The site on this polymerase nucleotidyl transferase domain-containing protein from Actinomycetes posed a problem of mixed chemistry. Nonpolar side chains lay beside a strand whose backbone could take hydrogen bonds, with both acidic and basic residues nearby. All structures and outcomes described here were computed, and none was measured.

Target sequence: MPSVVSLDHEAISRVAERHGVAELSLFGSAAAGTSHHNSDVDSLVDFLPDRPDPLEDFCALRDDLSRILERDVDLVVKRAIRNPYFRDSALAQAEVVYVADV

Starting minibinder, 63 residues in three helices: SRRKLIERYRNIGISAFAMEGKDEENFKRLIKKGKELAGKDEELFLAFLETLLEERREWRAAQ

The predicted pose of the binder on its target:
Amino acid sequence: MPSVVSLDHEAISRVAERHGVAELSLFGSAAAGTSHHNSDVDSLVDFLPDRPDPLEDFCALRDDLSRILERDVDLVVKRAIRNPYFRDSALAQAEVVYVADV
Amino acid sequence: SRRKLIERYRNIGISAFAMEGKDEENFKRLIKKGKELAGKDEELFLAFLETLLEERREWRAAQ
């Protein structure tokens, strides 16, 4: 049963596709359904290759997700995570919410 | 909070470097974009810039 504060999957898919997202995941408090010690949504993203302006895509995606989810979004590019412990922990908690149909 | 906003700019820097900062011309362009993103907030720009420089230093050391 989805939570009452449910994800708007159509809106998320629309903004992810617009910004050339290959994969988008949520983790942390958003994945666990708790907000009492980490109220921001934490997201991992990978973009499709050959984006003309990946930083613009990143910032616009973060802002669009914040608007859709009605809260601050803490977005990180997945391949930028160098700490293997943090990466493994994030991947174990992550819920994939969008995958590009390429 | 101010601390969360500073961390947000550090995260932007980490991700920006991974995506396009390894190319020197793109790195110069990232500095300009970070300045535009931070606007008049010098602390946020420095958080972004210091992060970019740290990521580049670590990447170069690992080559």

The binder initially met the site mostly through helix 1, with helices 2 and 3 adding salt bridges. Each trial replaced binder residues in the running best, and the replacements were carried forward only if the prediction improved.

Trial 1 made p.Lys4Ile and p.Asn11Arg in helix 1. Lys4 had formed a salt bridge with target Asp40, while Asn11 had grazed target Asp74 and Leu75. The variant was predicted to bind far worse and could not be placed reliably. Losing the salt bridge or crowding the strand with arginine might have been responsible.

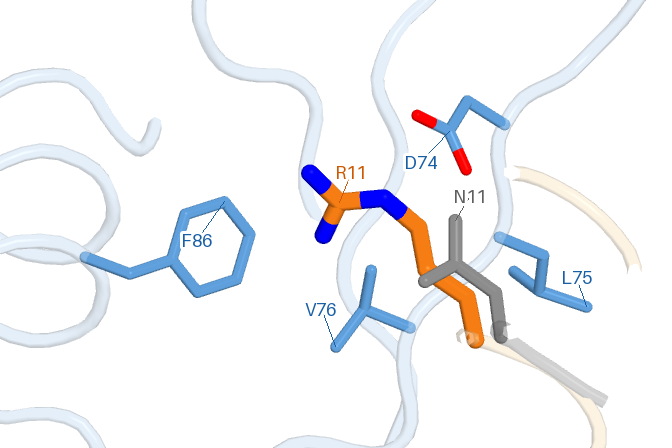
The p.Asn11Arg replacement, old side chain gray and new orange, with target Asp74, Leu75, Val76 and Phe86 in blue. Only one of the repeated predictions is pictured each time, with dashes for its possible hydrogen bonds; the text goes by what most predictions agree on, which may be fewer bonds.

Trial 2 tried p.Leu30Tyr and p.Leu37Ala in helix 2, where Leu30 had brushed target Leu55 and Leu37 had rested against target Cys59. The pair was predicted to be strongly deleterious. No dependable complex emerged, but enlarging one leucine while shortening another could have disturbed how the helix sat.

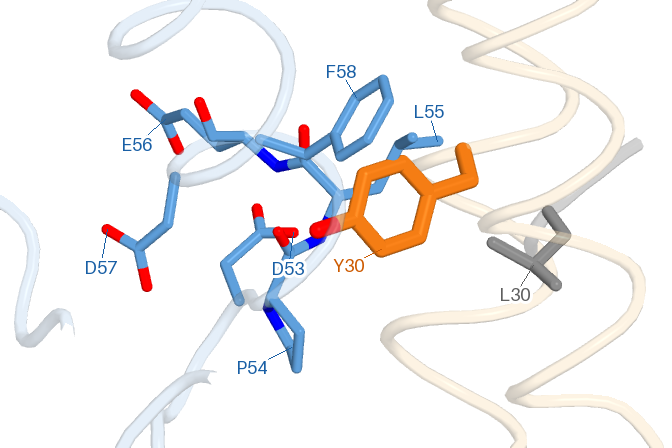
The p.Leu30Tyr variant laid onto the earlier pose, near target Asp53 through Phe58.

Trial 3 combined p.Ile14Met in helix 1 with p.Glu20Arg in the following loop. Ile14 had just reached target Ala80, and Glu20 had lain against target Pro54, near the like charge of Asp53. The result was a far poorer predicted binder with no trustworthy placement. Any relief of charge repulsion was apparently outweighed.

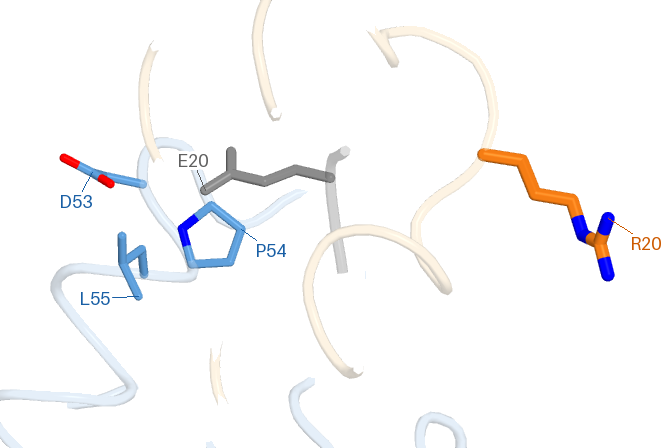
The p.Glu20Arg variant overlaid on the earlier pose, with target Asp53, Pro54 and Leu55.

Trial 4 introduced p.Lys28Glu and p.Lys35Arg at helix 2 positions that had made no lasting contact with the target. This design was predicted to bind better and became the running best. Neither new side chain engaged the target, so contacts did not explain the gain; altered charge balance within the binder was one possibility.

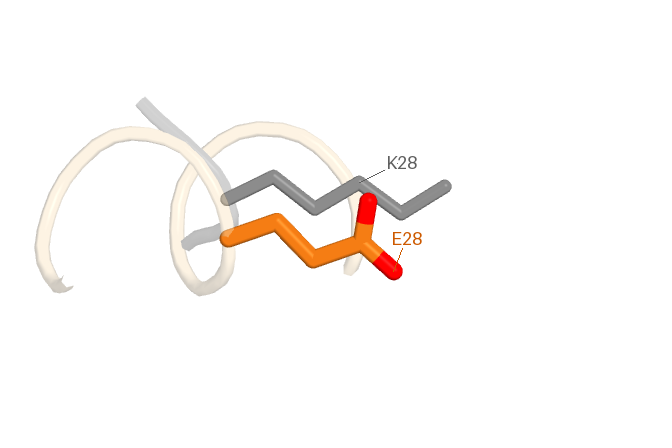
The p.Lys28Glu replacement, with no target residue close enough to draw.

Trial 5 paired p.Ser15Asn in helix 1 with p.Asp23Ser in the loop. Ser15 had touched target Phe58 and Val77 and hydrogen-bonded to the Val77 backbone, whereas Asp23 had no regular target partner. Together they were predicted to be severely damaging. Asn15 kept the serine's contacts, while elsewhere binder Asn11 gained a hydrogen bond to the target Leu75 backbone and binder Ala16 left target Leu55. These mixed changes offered no clear explanation, though Asp23 might have supported the binder's own loop.

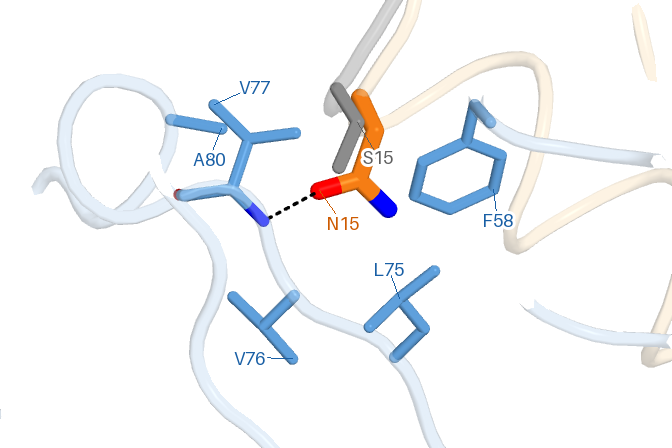
The p.Ser15Asn replacement beside target Phe58, Leu75, Val76, Val77 and Ala80.

Trial 6 made p.Glu7Asp and p.Asn11Asp in helix 1. Glu7 had lacked a steady partner, and Asn11 now lay against target Val76. Predicted binding was much worse, and the binder's position became uncertain. A new carboxylate near target Asp74 could have been repelled, and aspartate also tends to weaken helices.

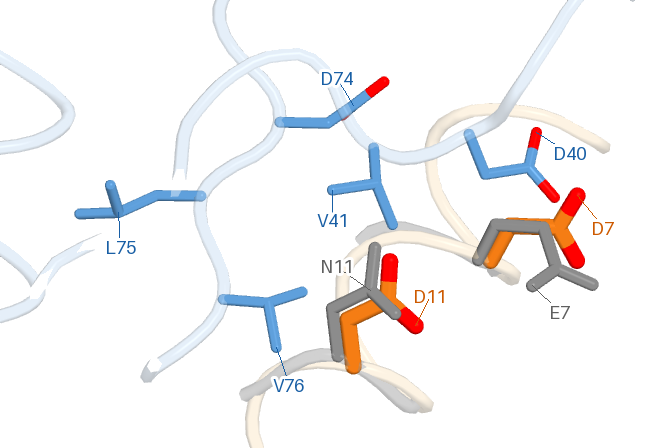
The p.Asn11Asp and p.Glu7Asp variant laid onto the earlier pose, near target Asp40, Asp74 and Val76.

Trial 7 joined p.Ser15Asn to p.Leu44Ala in helix 3. Ser15 still met target Phe58 and Val77, while Leu44 had no persistent target contact. The combination was predicted to be beneficial, and both replacements were kept. Asn15 retained the hydrogen bond to Val77 and also reached target Val76. Binder Lys4 gained a salt bridge to target Asp72, Ile12 met target Cys59, and the Ala18 backbone bonded to target Arg79, although binder Asn11, Ile14 and Leu37 lost some packing. Helix 1 seemed better seated, and the contrast with trial 5 suggested that p.Asp23Ser had been the liability there.

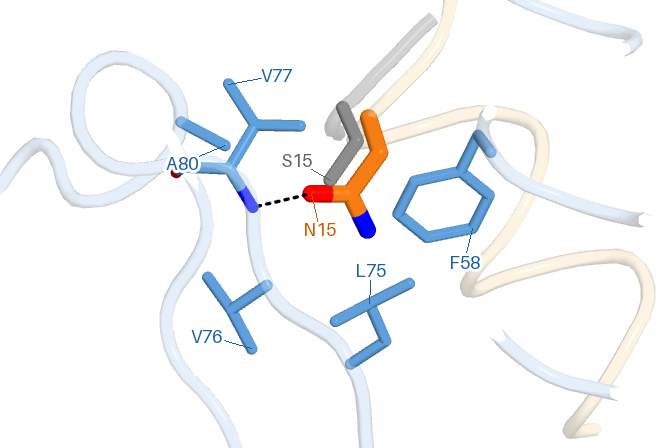
The p.Ser15Asn replacement with target Phe58, Leu75 through Val77, and Ala80.

Trial 8 brought together p.Arg8Tyr, p.Glu20Tyr, p.Lys33Ile and p.Glu55Phe. Arg8 in helix 1 had leaned on target Arg62, and Glu20 on target Pro54. Lys33 in helix 2 and Glu55 in helix 3 had formed salt bridges with target Asp53 and Arg82, respectively. This was a much poorer predicted binder, without a credible bound arrangement. Removing those salt bridges plausibly contributed.

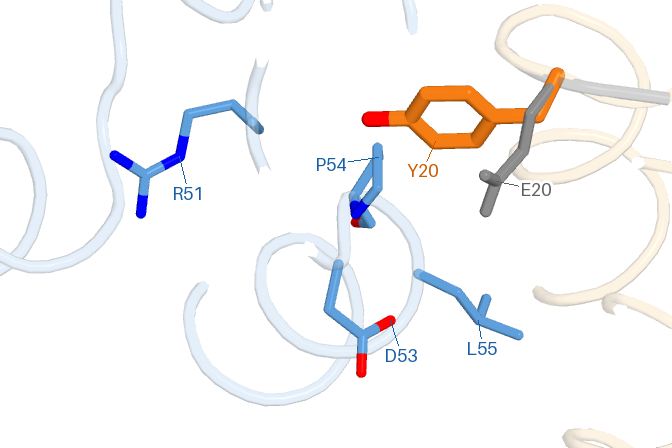
The p.Glu20Tyr variant overlaid on the earlier pose, near target Arg51, Asp53, Pro54 and Leu55.

Trial 9 made p.Gly13Ala in helix 1, p.Lys32Glu in helix 2, and p.Leu46Gln and p.Leu53Glu in helix 3. None of the old residues had consistently touched the target. The set was predicted to be advantageous and gave the new running best. The new residues also stayed off the interface, so any effect was probably indirect. Alanine favors helices more than glycine does, and polar side chains suit solvent, but no single replacement could be credited.

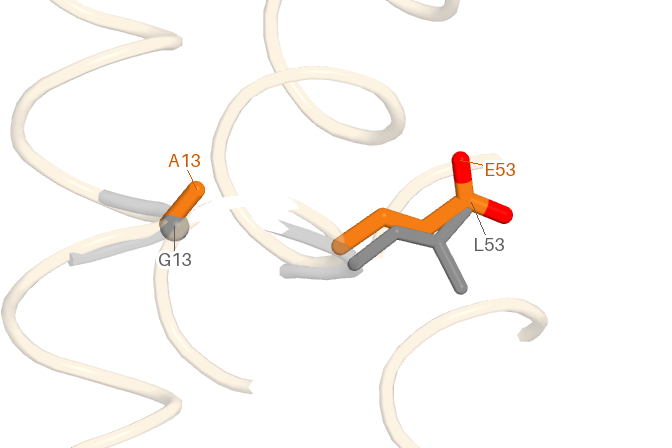
The p.Gly13Ala and p.Leu53Glu replacements, with no target residue near enough to show.

Trial 10 tested p.Ala16Met and p.Leu37Phe. Ala16 in helix 1 had sat against target Leu55, and Leu37 now only skimmed target Leu55 and Cys59. The variant was predicted to bind much worse. Met16 spread over target Pro54, Leu55 and Phe58, and Phe37 pressed on Leu55 and Cys59, but binder Met19 lost target Phe58 and its backbone bond to Arg79. The added bulk may have displaced more useful contacts.

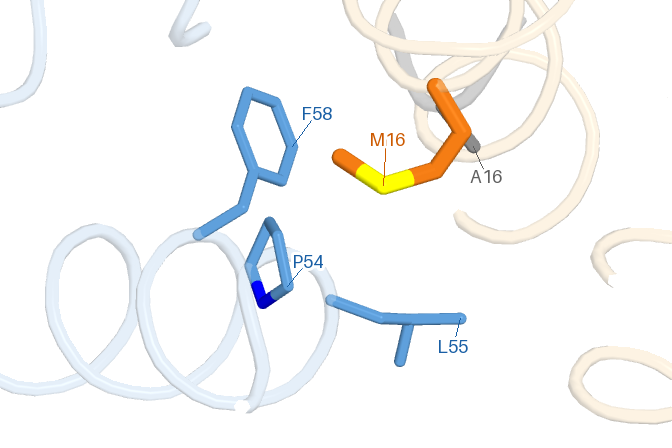
The p.Ala16Met replacement beside target Pro54, Leu55 and Phe58.

Trial 11 combined p.Ala13Gly, away from the interface, with p.Lys33Arg, where lysine had engaged target Asp53 and Leu55. The predicted effect was strongly deleterious. Arg33 preserved those contacts and added a salt bridge to target Glu56, while binder Ile12 took over from Ala16 against target Leu55. The contacts hardly accounted for the decline; restoring glycine may have loosened helix 1.

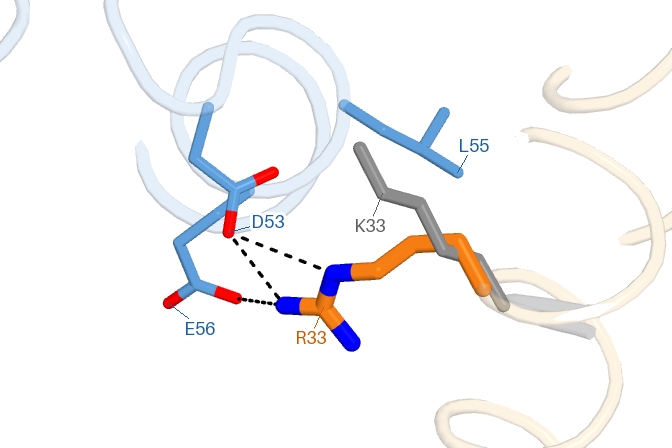
The p.Lys33Arg replacement with target Asp53, Leu55 and Glu56.

Trial 12 comprised p.Ala16Phe, p.Ala18Thr, p.Glu20Asp and p.Glu58Asp. In helix 1, Ala16 had contacted target Leu55, and Ala18 target Arg79 and Ala80. Glu20 had touched target Pro54, and Glu58 in helix 3 had paired with target Arg82. The set was predicted to be highly damaging and yielded no reliable complex. Larger residues may not have fitted the alanine sites, and shorter acids may have lacked reach.

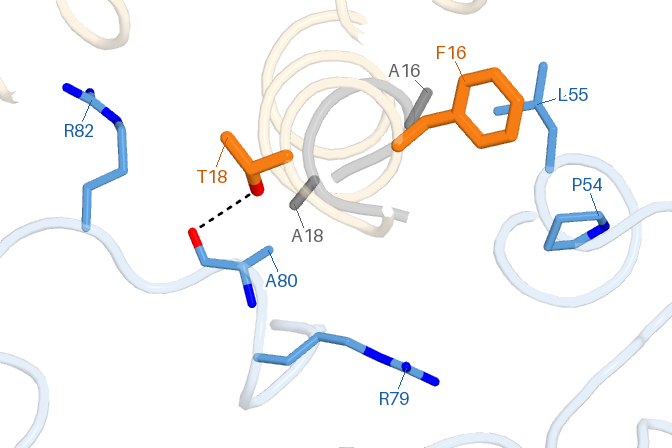
The p.Ala18Thr and p.Ala16Phe variant laid onto the earlier pose, near target Leu55, Arg79 and Ala80.

Trial 13 made p.Asn11Ser, p.Ile12Val, p.Asn15Glu and p.Glu20Ser. In the running best, Asn11 hydrogen-bonded to the target backbone at Leu75, and Asn15 at Leu75 and Val77. Ile12 lay against target Cys59 and Arg62, and Glu20 against target Pro54. A far poorer predicted binder resulted. The pose shifted: Ser11 bonded to the target Val77 backbone, Val12 moved to target Leu55 and Phe58, Glu15 paired with target Arg79, and Ser20 scarcely reached Pro54. Without its asparagine amides, the helix seemed to lose its register along the strand.

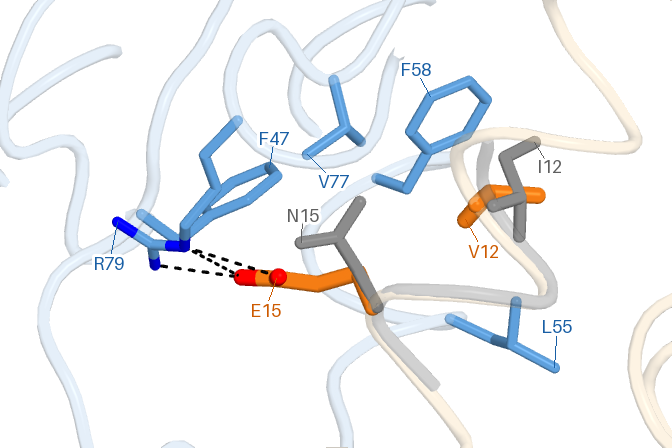
The p.Asn15Glu and p.Ile12Val replacements, old binder laid onto the new pose, with target Leu55, Phe58, Val77 and Arg79.

Trial 14 introduced p.Arg8Ala, p.Met19Leu, p.Lys33Arg and p.Leu37Gly. Met19 in helix 1 had nestled among target Phe47, Pro54, Phe58 and Val77. Arg8 had met target Arg62, Lys33 target Asp53 and Leu55, and Leu37, faintly, target Leu55 and Cys59. The design was predicted to bind far worse. Leu19 occupied the same patch, Arg33 kept the lysine's partners, and the Ala8 backbone bonded to Arg62, but Gly37 lost touch and binder Glu20 left Pro54. Glycine might have destabilized helix 2, though the contacts gave no clear cause.

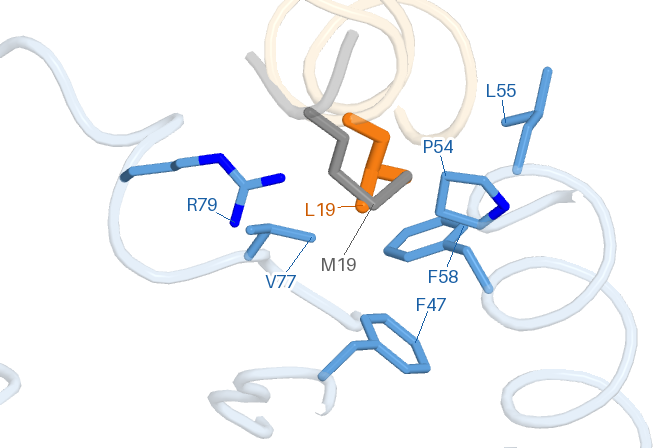
The p.Met19Leu replacement among target Phe47, Pro54, Leu55, Phe58 and Val77.

Trial 15 applied p.Lys33Glu and p.Glu55Tyr to the residues that had bridged to target Asp53 and Arg82. These replacements were predicted to be severely deleterious, leaving the bound position unresolved. Glu33 would probably have faced a like charge, and tyrosine could not supply the ion pair with Arg82.

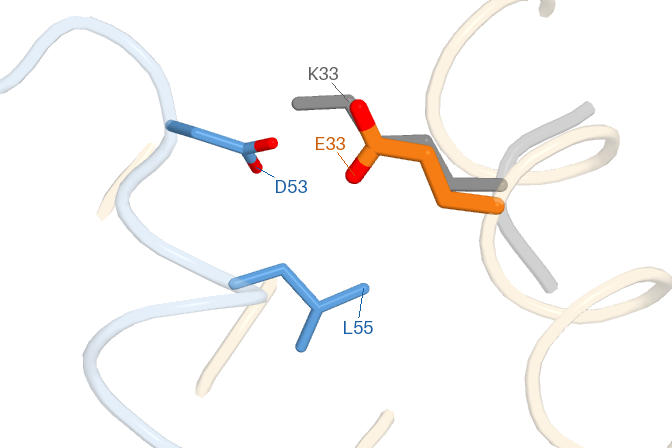
The p.Lys33Glu replacement near target Asp53 and Leu55.

Trial 16 paired p.Arg8Glu with p.Met19Arg. Arg8 had lain beside target Arg62, and Met19 in the nonpolar patch around target Phe47 and Phe58. Binding was predicted to be far worse, with no convincing placement. The cost of burying a charge at position 19 likely exceeded any attraction between Glu8 and Arg62.

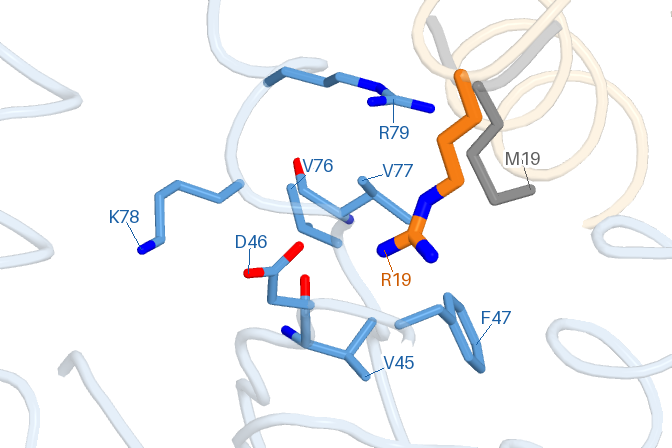
The p.Met19Arg variant overlaid on the earlier pose, near target Phe47, Val77 and Arg79.

Trial 17 made p.Ile14Trp and p.Asn15Trp. Ile14 had grazed target Ala80, while Asn15 had hydrogen-bonded to the target strand. The pair was predicted to be very damaging. The binder moved, with Trp14 against target Ala80 and Arg82, and Trp15 against target Phe47, Pro54 and Val77. The large rings apparently could not make up for the lost hydrogen bonds.

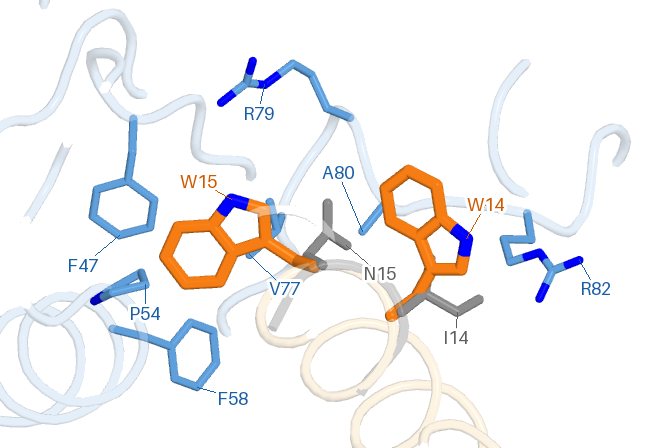
The p.Asn15Trp and p.Ile14Trp replacements, old binder laid onto the new pose, with target Phe47, Pro54, Val77, Ala80 and Arg82.

Trial 18 tried p.Glu20Ile and p.Leu37Tyr. Glu20 had rested on target Pro54 near Asp53, and Leu37 had lightly touched target Leu55 and Cys59. The variant was a much poorer predicted binder. Ile20 stayed on Pro54, Tyr37 contacted Cys59 and hydrogen-bonded to target Glu56, and binder Leu30 reached Leu55. These seemingly favorable contacts left the outcome unexplained.

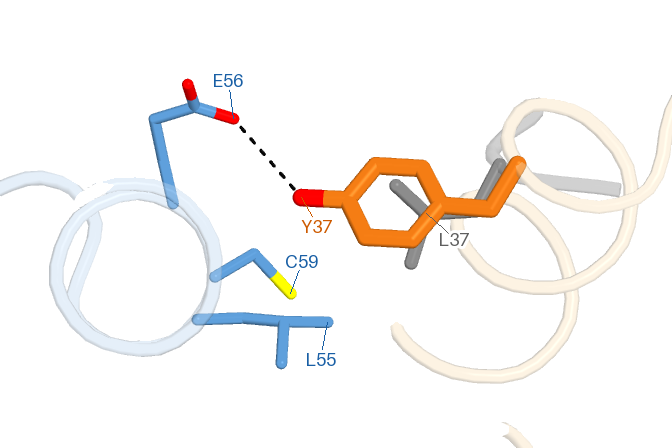
The p.Leu37Tyr replacement with target Leu55, Glu56 and Cys59.

Trial 19 combined p.Asn15His with p.Glu55Leu. Asn15 had bonded to the backbone of target Leu75 and Val77, and Glu55 had paired with target Arg82. This design was predicted to bind much worse. His15 kept the bond to Val77 but not to Leu75, and Leu55 of the binder hardly reached Arg82. Binder Asn11 and Ala18 also lost their hydrogen bonds to the target, suggesting that a disrupted network compounded the missing salt bridge.

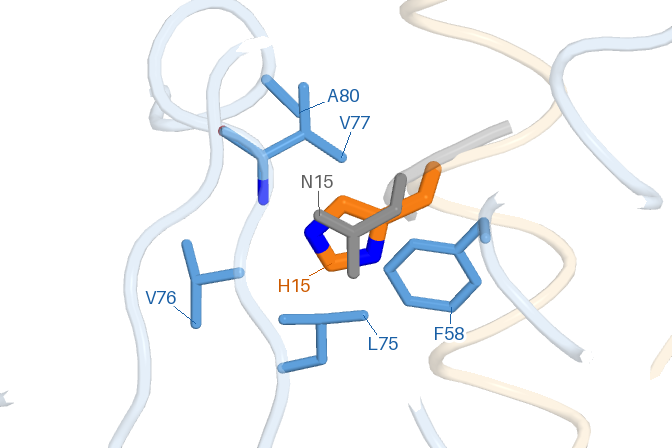
The p.Asn15His replacement beside target Phe58, Leu75, Val76, Val77 and Ala80.

The overall best was the design from trial 9, a far better predicted binder than the start, with a confidently modelled interface. It carried p.Gly13Ala, p.Ser15Asn, p.Lys28Glu, p.Lys32Glu, p.Lys35Arg, p.Leu44Ala, p.Leu46Gln and p.Leu53Glu.

Final sequence: SRRKLIERYRNIAINAFAMEGKDEENFERLIEKGRELAGKDEEAFQAFLETLEEERREWRAAQ

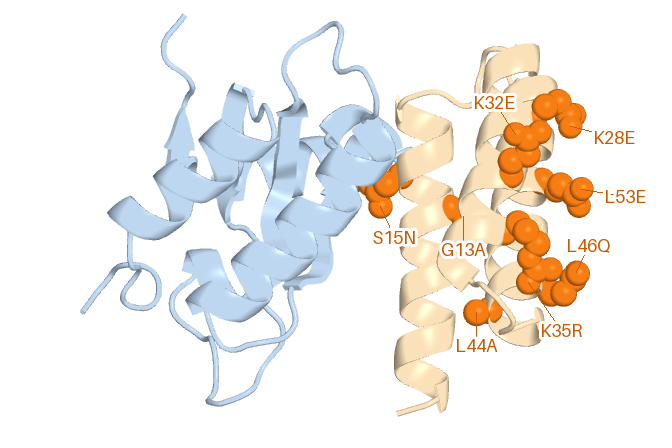
The whole final complex, target pale blue and binder pale orange, with side chains that differ from the start as orange spheres.

The predictions favored a helix that served both the target's strand and its nonpolar patch. On the binder, that meant compact amides at positions 11 and 15 for the strand's backbone, methionine at 19 among target Phe47, Pro54, Phe58 and Val77, isoleucine at 12 against target Cys59, and small alanines at 16 and 18. Complementary charges surrounded this center: binder Lys4 with target Asp40 and Asp72, binder Lys33 with target Asp53, and binder Glu55 and Glu58 with target Arg82. Most retained replacements lay off the interface, suggesting that the binder's own stability and surface also mattered.

The predictions disfavored variants that removed those salt bridges, put bulky residues at 15 or 16, placed a charge at 19, or introduced glycine into a helix. No variant replacing binder Arg8 or Glu20 was favored, despite their like-charged neighbors. Because replacements always came in groups, these preferences remained inferences, but preserving the hydrogen bonds and close fit of helix 1 generally fared better than adding contacts with larger side chains.